A tryptophan, with its broad indole ring, marked one end of the site. It sat on a short helix beyond an extended strand in our target, the DOC domain of human zinc finger ZZ-type and EF-hand domain-containing protein 1. All the structures and binding effects here were computed, not measured.

The target sequence was LVQKEKESPGDLTRSPEMDKLKSVAKCYAYIETSSNSADIDKMTNGETSSYWQSDGSACSHWIRLKMKPDVVLRHLSIAVAATDQSYMPQQVTVAVGRNASDLQEVRDVHIPSNVTGYVTLLENANVSQLYVQINIKRCLSDGCDTRIHGLRAVGFQRVKKSGVSVSDASAIWYWSLLTS

The starting minibinder, 63 residues long, was QTLRAYLSRLVQRLLADDDPTTRFYDVDIIVTDPDGNRYAFSIAVQRNDDGRFDILSATYRKL

This is the structural model for those sequences.
């Protein structure tokens, strides 16, 4: 009795497919890419048999998410395929910022050459910035073009609350701020 | 340490009866100290799986 009811207090009799849809909910407003933006849906459609491929005019590439307002991004991953040879990403970074022209890199990930499937770029993150950019810095065997077989971004909306309080101590601010 | 503990108590009181399925909050609290100074805090908060609240970040300005 207690086990079932307490494990799922808000869990209605929903199907597993509906739970999957909630976990894939779009936390971003749109995606831009460094090239071939017409093919973005080939990496966002949930099928790793298709891919977005860059156009090869440069040897580094990027994918940029503009996040929905008031979103905390928790998880970010890209799917790769070891059979892509020189198209396979090898060094990937994640950069975040309030605007697209001023991004700060927060992750640097090396992808082993034998990996096929999703590679986690952010996990248990608390990214609140409006822009999140995946930079493909190097591909296997110094390839210039890249392929991304999937993109997953999972985030949650923040709820705004306001309040007031009266403190009985003036000094508490100094100690916490100074010793952080 | 005392500031974090104080803010945690305020957040807990403010959010205690809120929707338990809500995971993340932006909390704005105006605090008045005994000298009459007012401070505006902006606090990012997460509800953990155990129902407790963690402060992810906090900033303030004096009003």
């Amino acid at each position: 009795l207690v086990q079932k009811e307490k494990e799922s207090p808000g869990d209605l009799t929903r199907s597993p497919e509906m739970d999957k849809l909630k976990s894939v909910a779009k936390c971003y407003a749109y995606i831009e890419t460094s090239s071939n933006s017409a093919d973005i849906d080939k990496m966002t459609n949930g099928e790793t048999s298709s891919y977005w491929q860059s156009d090869g005019s440069a040897c580094s590439h990027w994918i940029r998410l503009k996040m929905k307002p008031d979103v905390v991004l928790r998880h970010l991953s890209i799917a790769v395929a070891a059979t892509d040879q020189s198209y396979m990403p090898q060094q990937v970074t994640v950069a975040v910022g309030r605007n697209a022209s001023d991004l700060q890199e927060v992750r640097d990930v090396h992808i082993p050459s034998n990996v096929t499937g999703y590679v986690t770029l952010l996990e248990n993150a608390n990214v609140s910035q409006l822009y999140v950019q995946i930079n493909i810095k190097r591909c296997l065997s110094d390839g210039c073009d890249t392929r991304i077989h999937g993109l997953r971004a999972v985030g949650f909306q923040r709820v705004k609350k306001s309040g007031v309080s009266v403190s009985d101590a003036s000094a508490i601010w100094y100690w916490s701020l100074l010793t952080s | 340490q005392t500031l974090r503990a104080y803010l945690s108590r305020l957040v807990q009181r403010l959010l205690a009866d809120d929707d338990p399925t809500t995971r993340f909050y932006d909390v704005d609290i105006i605090v008045t100290d005994p000298d009459g100074n007012r401070y505006a805090f902006s606090i990012a908060v997460q509800r953990n799986d155990d129902g407790r609240f963690d402060i992810l970040s906090a900033t303030y300005r004096k009003l």

That binder could not be placed reliably on the target. A script made each mutant by substituting residues in the best design so far.

The sequence containing Pro34 to Ala was predicted to bind more tightly than the start, and became the best design so far. From its binder loop, Ala34 rested against target Ala169. Replacing proline frees the backbone and restores an amide hydrogen, which may have helped the loop settle.

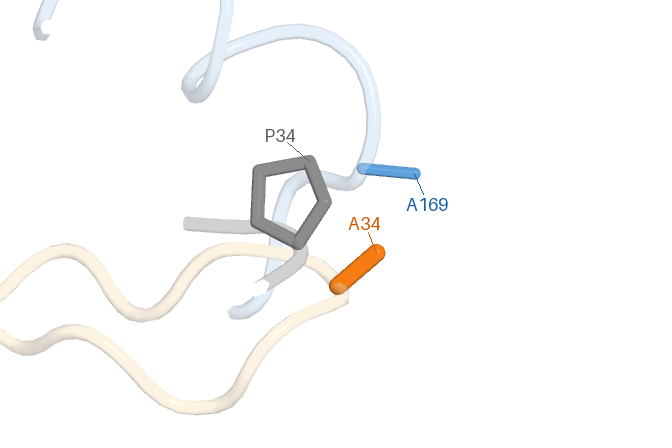
Pro34 to Ala near target Ala169, with the old binder laid onto the new pose, the old side chain gray, the new one orange and target residues blue. Throughout, dashed lines are the polar contacts of just the one model drawn; the text counts only contacts that most of the models share.

The mutant with Ile29 to Met and Ile30 to Thr was about level with the best design so far in predicted binding, and was set aside. The pose shifted, but on the binder's first strand, position 29 still touched target Val164 and Val166, and position 30 still paired with their backbones. Such hydrogen bonds need no particular side chain, which may explain the tolerance.

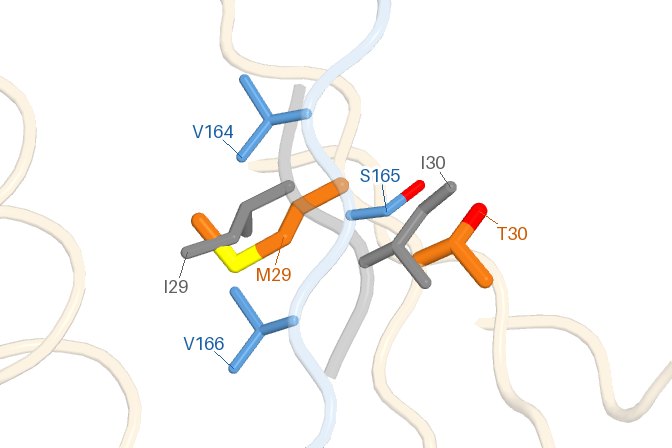
Ile29 to Met and Ile30 to Thr beside target Val164, Ser165 and Val166.

Given Tyr6 to Phe and Ile29 to Met, the binder was expected to bind about as strongly, so neither was kept. Without its hydroxyl, helix position 6 lost a hydrogen bond to target Asp168, though the ring still lay against that residue and target Tyr174. Binder Arg9 and Arg13 gained salt bridges to Asp168, perhaps compensating.

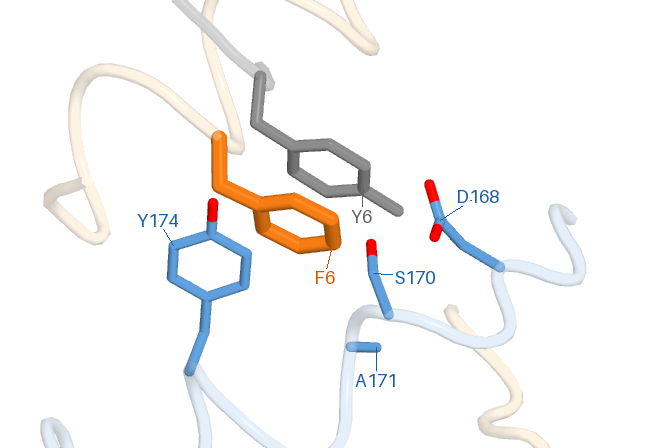
Tyr6 to Phe among target Asp168, Ala171 and Tyr174.

The thing to know about Thr22 to Ile was that it weakened the modelled interaction. This loop threonine had leaned on target Val159, and the mutant had no dependable pose. Isoleucine replaces a hydroxyl with extra hydrocarbon, so either polarity or size may have mattered.

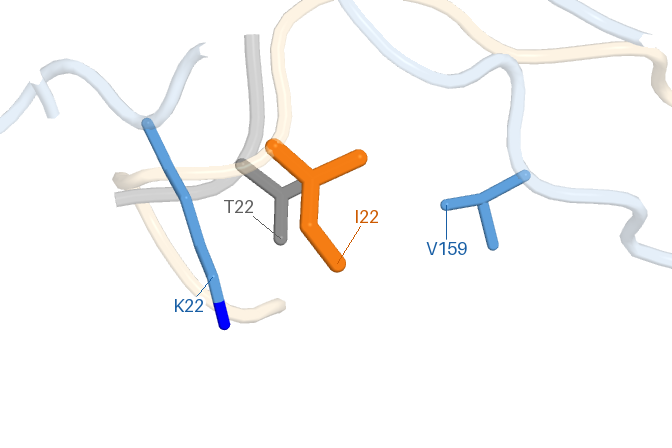
Thr22 to Ile near target Lys22 and Val159.

Leu14 to Phe with Ile30 to Thr was flagged as making little difference to predicted affinity, and was not retained. In the binder helix, Leu14 had touched target Val164, and the larger ring also reached target Lys161. Thr30 preserved the backbone pairing, but binder Leu10 and Ile29 left target Val166, possibly cancelling any gain.

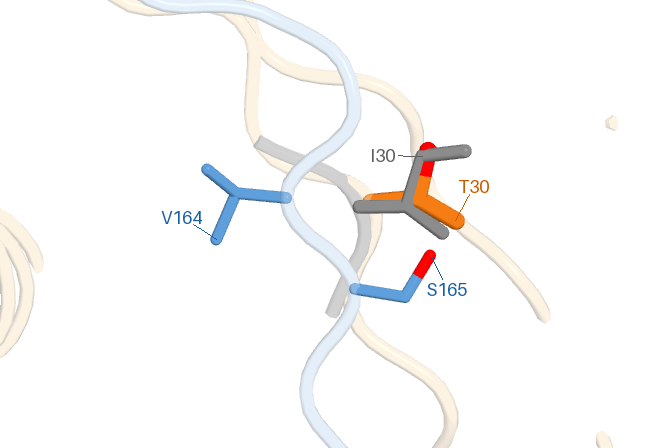
Ile30 to Thr beside target Val164 and Ser165.

In the presence of Arg9 to Trp, computed binding appeared diminished. The helix arginine had hydrogen bonded to target Tyr174, whereas the mutant could not be placed with confidence. A rigid indole was plausibly a poor replacement for a flexible, charged donor.

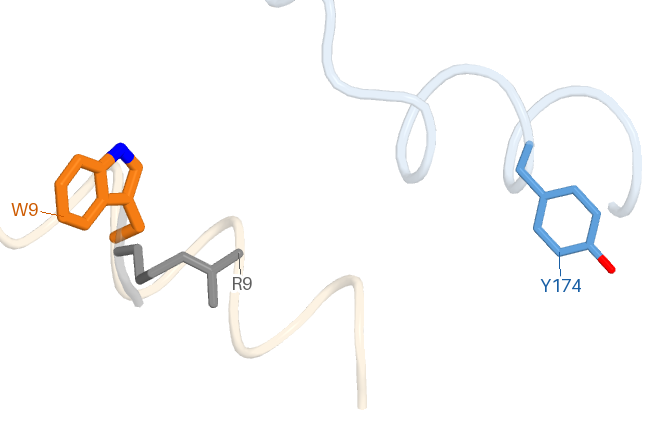
Arg9 to Trp near target Tyr174.

The sequence containing Tyr6 to Phe, Thr22 to Ile and Ile29 to Met was predicted to bind more loosely. The original residues had met the target from Val159 to Tyr174, and now no reliable pose emerged. Since the substitutions at 6 and 29 had been neutral together, and Ile22 harmful alone, Ile22 was the likely cause.

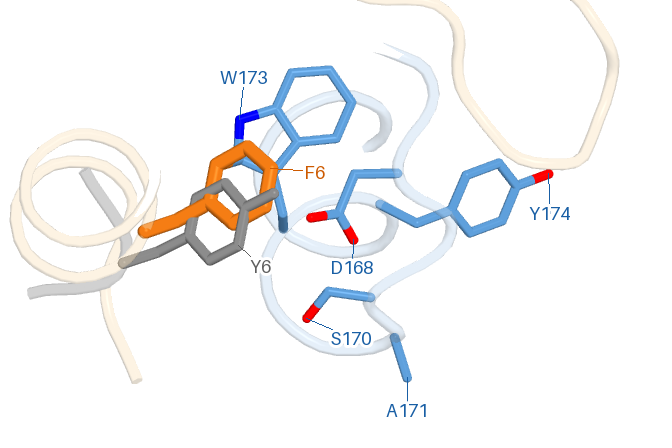
Tyr6 to Phe with target Asp168, Trp173 and Tyr174.

The mutant with Ile29 to Met and Val45 to Thr was a weaker predicted binder than the best design so far, and its placement was uncertain. Ile29 had touched target Val164 and Val166, but methionine had been tolerated there. Val45, on the second strand, had no steady target contact, so the contacts did not explain the loss. A polar threonine might have disturbed the binder's own fold.

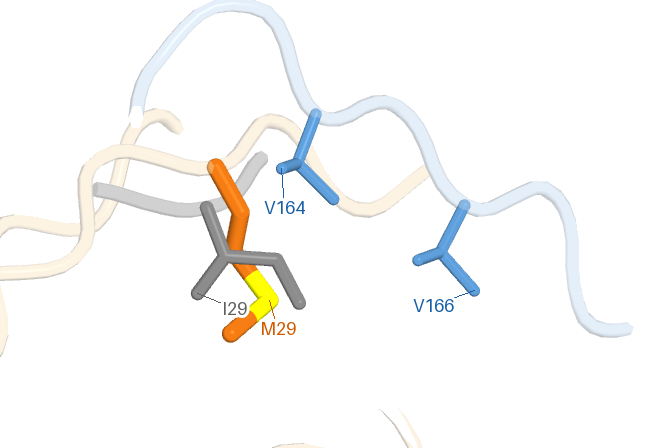
Ile29 to Met beside target Val164 and Val166.

Given Asp18 to Glu, Thr22 to Gln and Ile29 to Leu, the binder was expected to bind less strongly. Loop residue Asp18 had formed a salt bridge with target Lys161, and the other two had lain against target valines. With no trustworthy pose afterward, we could not tell which change in length or branching was responsible.

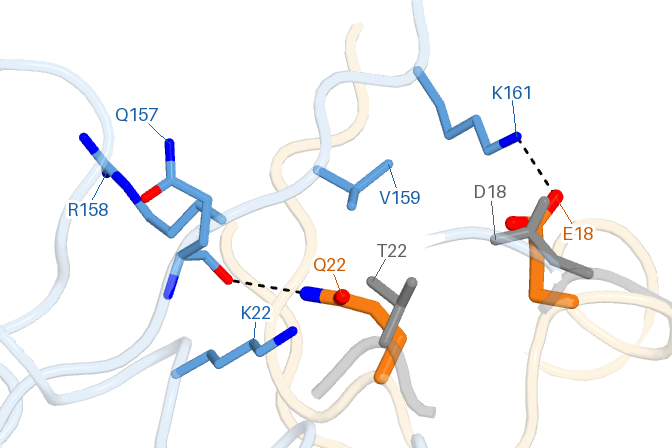
Thr22 to Gln and Asp18 to Glu near target Lys22, Val159 and Lys161.

The point about Gln1 to Trp, Arg13 to Asn and Ala34 to Ile was that together they weakened the predicted interaction. Gln1 and Arg13 had only grazed target Tyr174 and Asp168, respectively, while Ala34 had sat against target Ala169. The mutant found no convincing placement, leaving the effects of added bulk and lost charge unresolved.

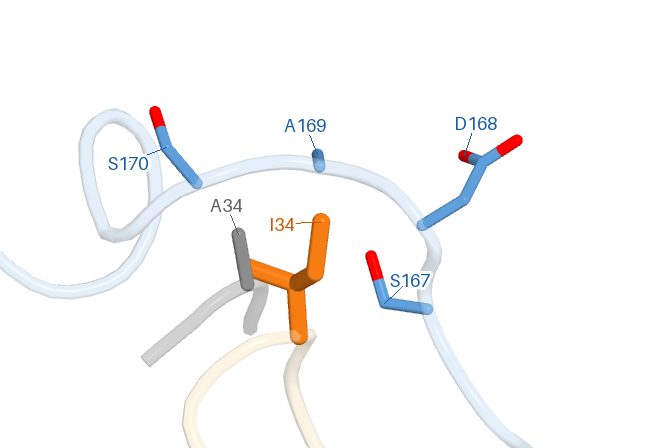
Ala34 to Ile beside target Ser167 through Ser170.

Phe24 to Tyr was flagged for a loss of predicted affinity. On the first strand, Phe24 had nestled among target Val72, Arg74, Phe156 and Arg158, with its backbone bonded to target Val159. One added hydroxyl left the pose uncertain, suggesting that this pocket lacked the room or a polar partner for it.

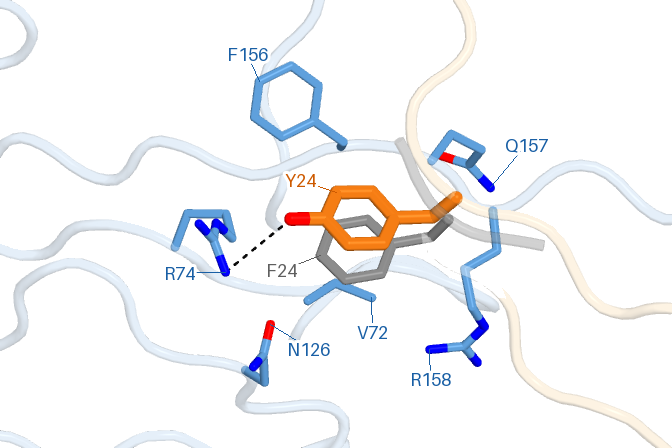
Phe24 to Tyr among target Val72, Arg74, Phe156 and Arg158.

In the presence of Leu10 to Gln and Ile30 to Thr, modelled binding appeared essentially unaffected, and both were dropped. Helix position 10 traded nonpolar contact with target Val166 for a hydrogen bond to target Ser165. The backbone at position 30 slid from target Val164 and Val166 to Gly163 and Ser165, apparently a comparable way of pairing the strands.

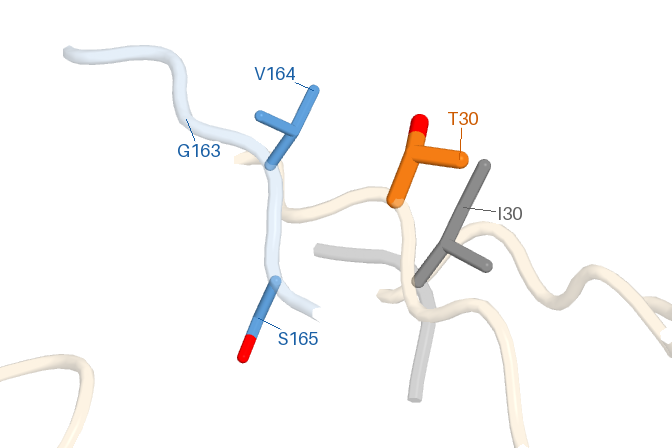
Ile30 to Thr beside target Gly163, Val164 and Ser165.

The sequence containing Leu10 to Gln and Ile29 to Met bound with about the same predicted tightness, and was not kept. Again the pose moved and Gln10 hydrogen bonded to target Ser165, while Met29 lay along target Gly163 to Ser165. Binder Tyr6 lost its hold on target Asp168, so gains and losses may have balanced.

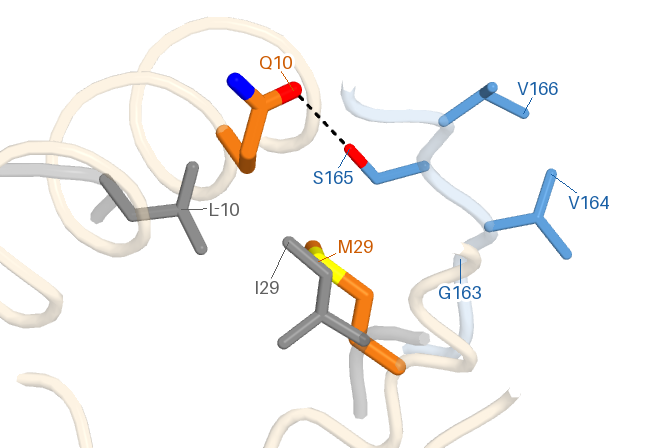
Ile29 to Met and Leu10 to Gln along target Gly163 through Val166.

The mutant with Ser8 to Thr and Gln46 to Glu was a far stronger predicted binder, and both substitutions joined Ala34 in the best design so far. On the second strand, Gln46 had hydrogen bonded to target Arg74, and Glu46 made that a salt bridge. The pose shifted, with binder Thr21 pairing with the backbone of target Lys22, and binder Arg23 and Arg47 reaching target Leu21. Helix position 8 had no steady target contact before or after, so the charge pair was the likelier contributor, though it was not tested alone.

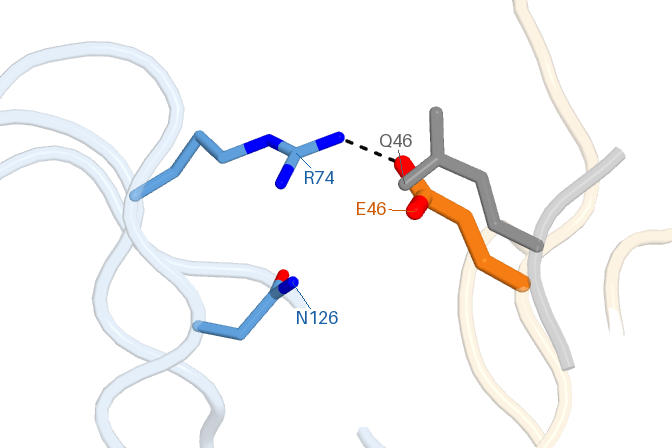
Gln46 to Glu near target Arg74 and Asn126.

Given Leu10 to Ala and Thr22 to Ile, this new binder was expected to bind less strongly. Leu10 had rested on target Ser165, which the short alanine scarcely reached. Ile22 kept the contact with target Val159, yet every mutant that replaced Thr22 had fared worse, so either substitution could have contributed.

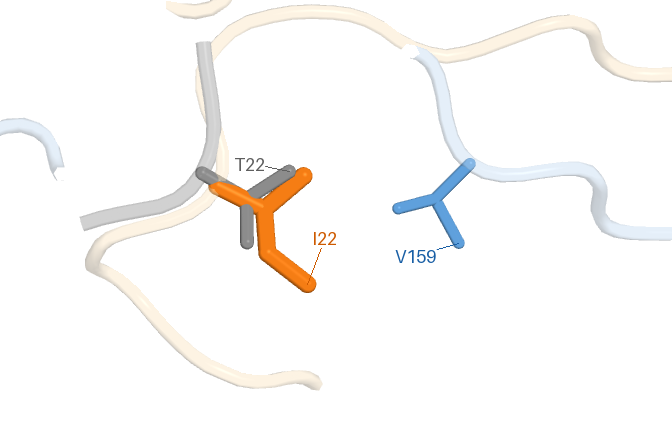
Thr22 to Ile beside target Val159.

The thing to know about Asp49 to Arg was that it greatly weakened the computed interaction. The loop aspartate had only brushed target Leu21, whereas arginine formed a salt bridge with target Asp19 and a backbone hydrogen bond to target Arg14. But the binder moved, breaking the bridges from its Asp26 to target Arg158 and its Glu46 to target Arg74. The new attraction seemingly came at the expense of more valuable ones.

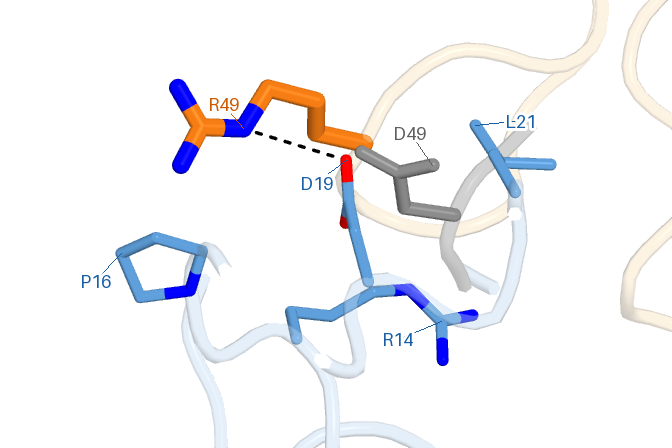
Asp49 to Arg near target Arg14, Asp19 and Leu21.

The combination of Tyr6 to Phe, Ile29 to Met and Leu56 to Glu was flagged for a predicted affinity gain, and all three were carried forward. On the third strand, Leu56 had hardly reached target Asn126, while Glu56 formed a salt bridge with target Arg158. Position 6 moved from target Trp175 to Ser167, and Met29 added target Gly163 to its contact with Val164. Those two substitutions had been neutral on an earlier design, which pointed toward Glu56 without isolating it.

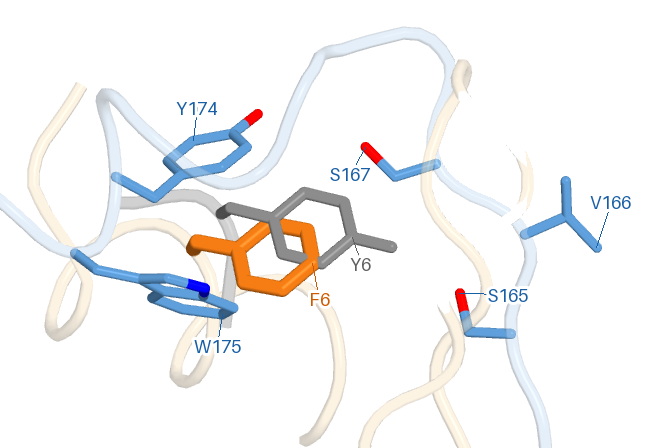
Tyr6 to Phe among target Ser167, Tyr174 and Trp175.

In the presence of Asp18 to Gln, Val31 to Met and Ala34 to Ile, predicted binding appeared little changed, and none was adopted. Neutral Gln18 gave up the salt bridge to target Lys161. In a shifted pose, position 34 exchanged backbone pairing with target Ser167 and Ala169 for a bond to Ser176. On the first strand, Val31 had skimmed target Ser165, but the longer Met31 reached target Val166 and Trp175, perhaps offsetting the losses.

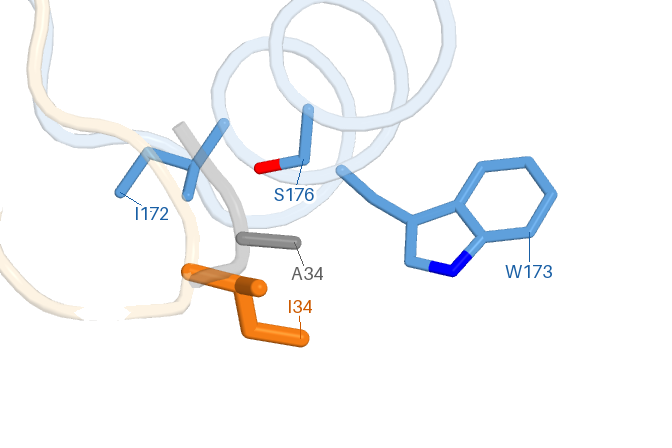
Ala34 to Ile near target Ile172, Trp173 and Ser176, with the old binder laid onto the new pose.

The sequence containing Leu14 to Phe and Ala44 to Ser was predicted to bind more tightly, and both were kept. Leu14 had touched target Ser162, and the ring spread across target Lys161, Ser162 and Gly163. Position 44, on the second strand, remained at the fringe of target Arg158, while binder Leu3 and Tyr60 gained target Leu177 and Leu178. A flat ring may have suited this stretch, but Phe14 had brought no gain in an earlier design alongside Thr30, so the credit stayed with the pair.

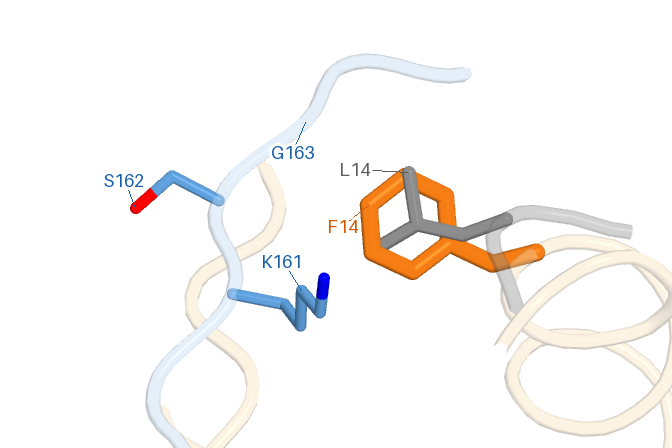
Leu14 to Phe beside target Lys161, Ser162 and Gly163.

That mutant was the best overall, with a confidently modelled interface and far better predicted binding than the start. It carried Tyr6 to Phe, Ser8 to Thr, Leu14 to Phe, Ile29 to Met, Pro34 to Ala, Ala44 to Ser, Gln46 to Glu and Leu56 to Glu.

Its sequence was QTLRAFLTRLVQRFLADDDPTTRFYDVDMIVTDADGNRYAFSISVERNDDGRFDIESATYRKL

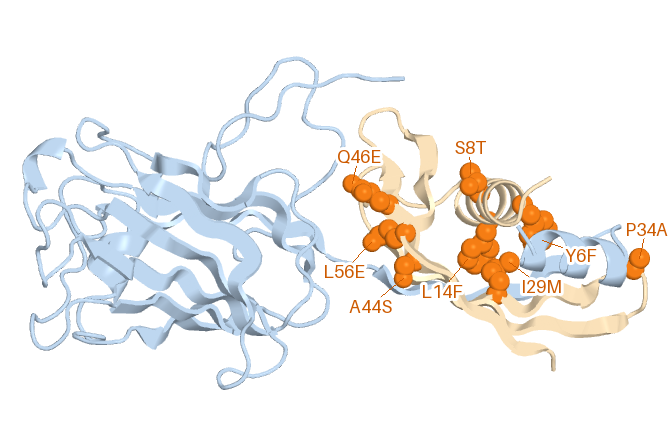
The whole final complex, with the target pale blue, the binder pale orange and side chains that differ from the start as orange spheres.

What the predictions favored was a binder strand paired along target Val159 to Ala169, through the backbones of binder positions 24, 26, 28, 30, 32 and 34, with alanine preferred to proline at 34. Binder Phe24 filled the pocket by target Val72 and Phe156. Acidic side chains answered the target's positive charges: Glu46 for target Arg74, Asp26 and Glu56 for target Arg158, and Asp18 for target Lys161. Nonpolar binder residues at 14 and 29 covered the target strand, while binder Leu3, Phe6 and Tyr60 met the target helix.

The predictions disfavored tyrosine at binder position 24, isoleucine in place of Thr22, tryptophan at 9 and especially arginine at 49, whose new salt bridge came with the loss of those to target Arg74 and Arg158.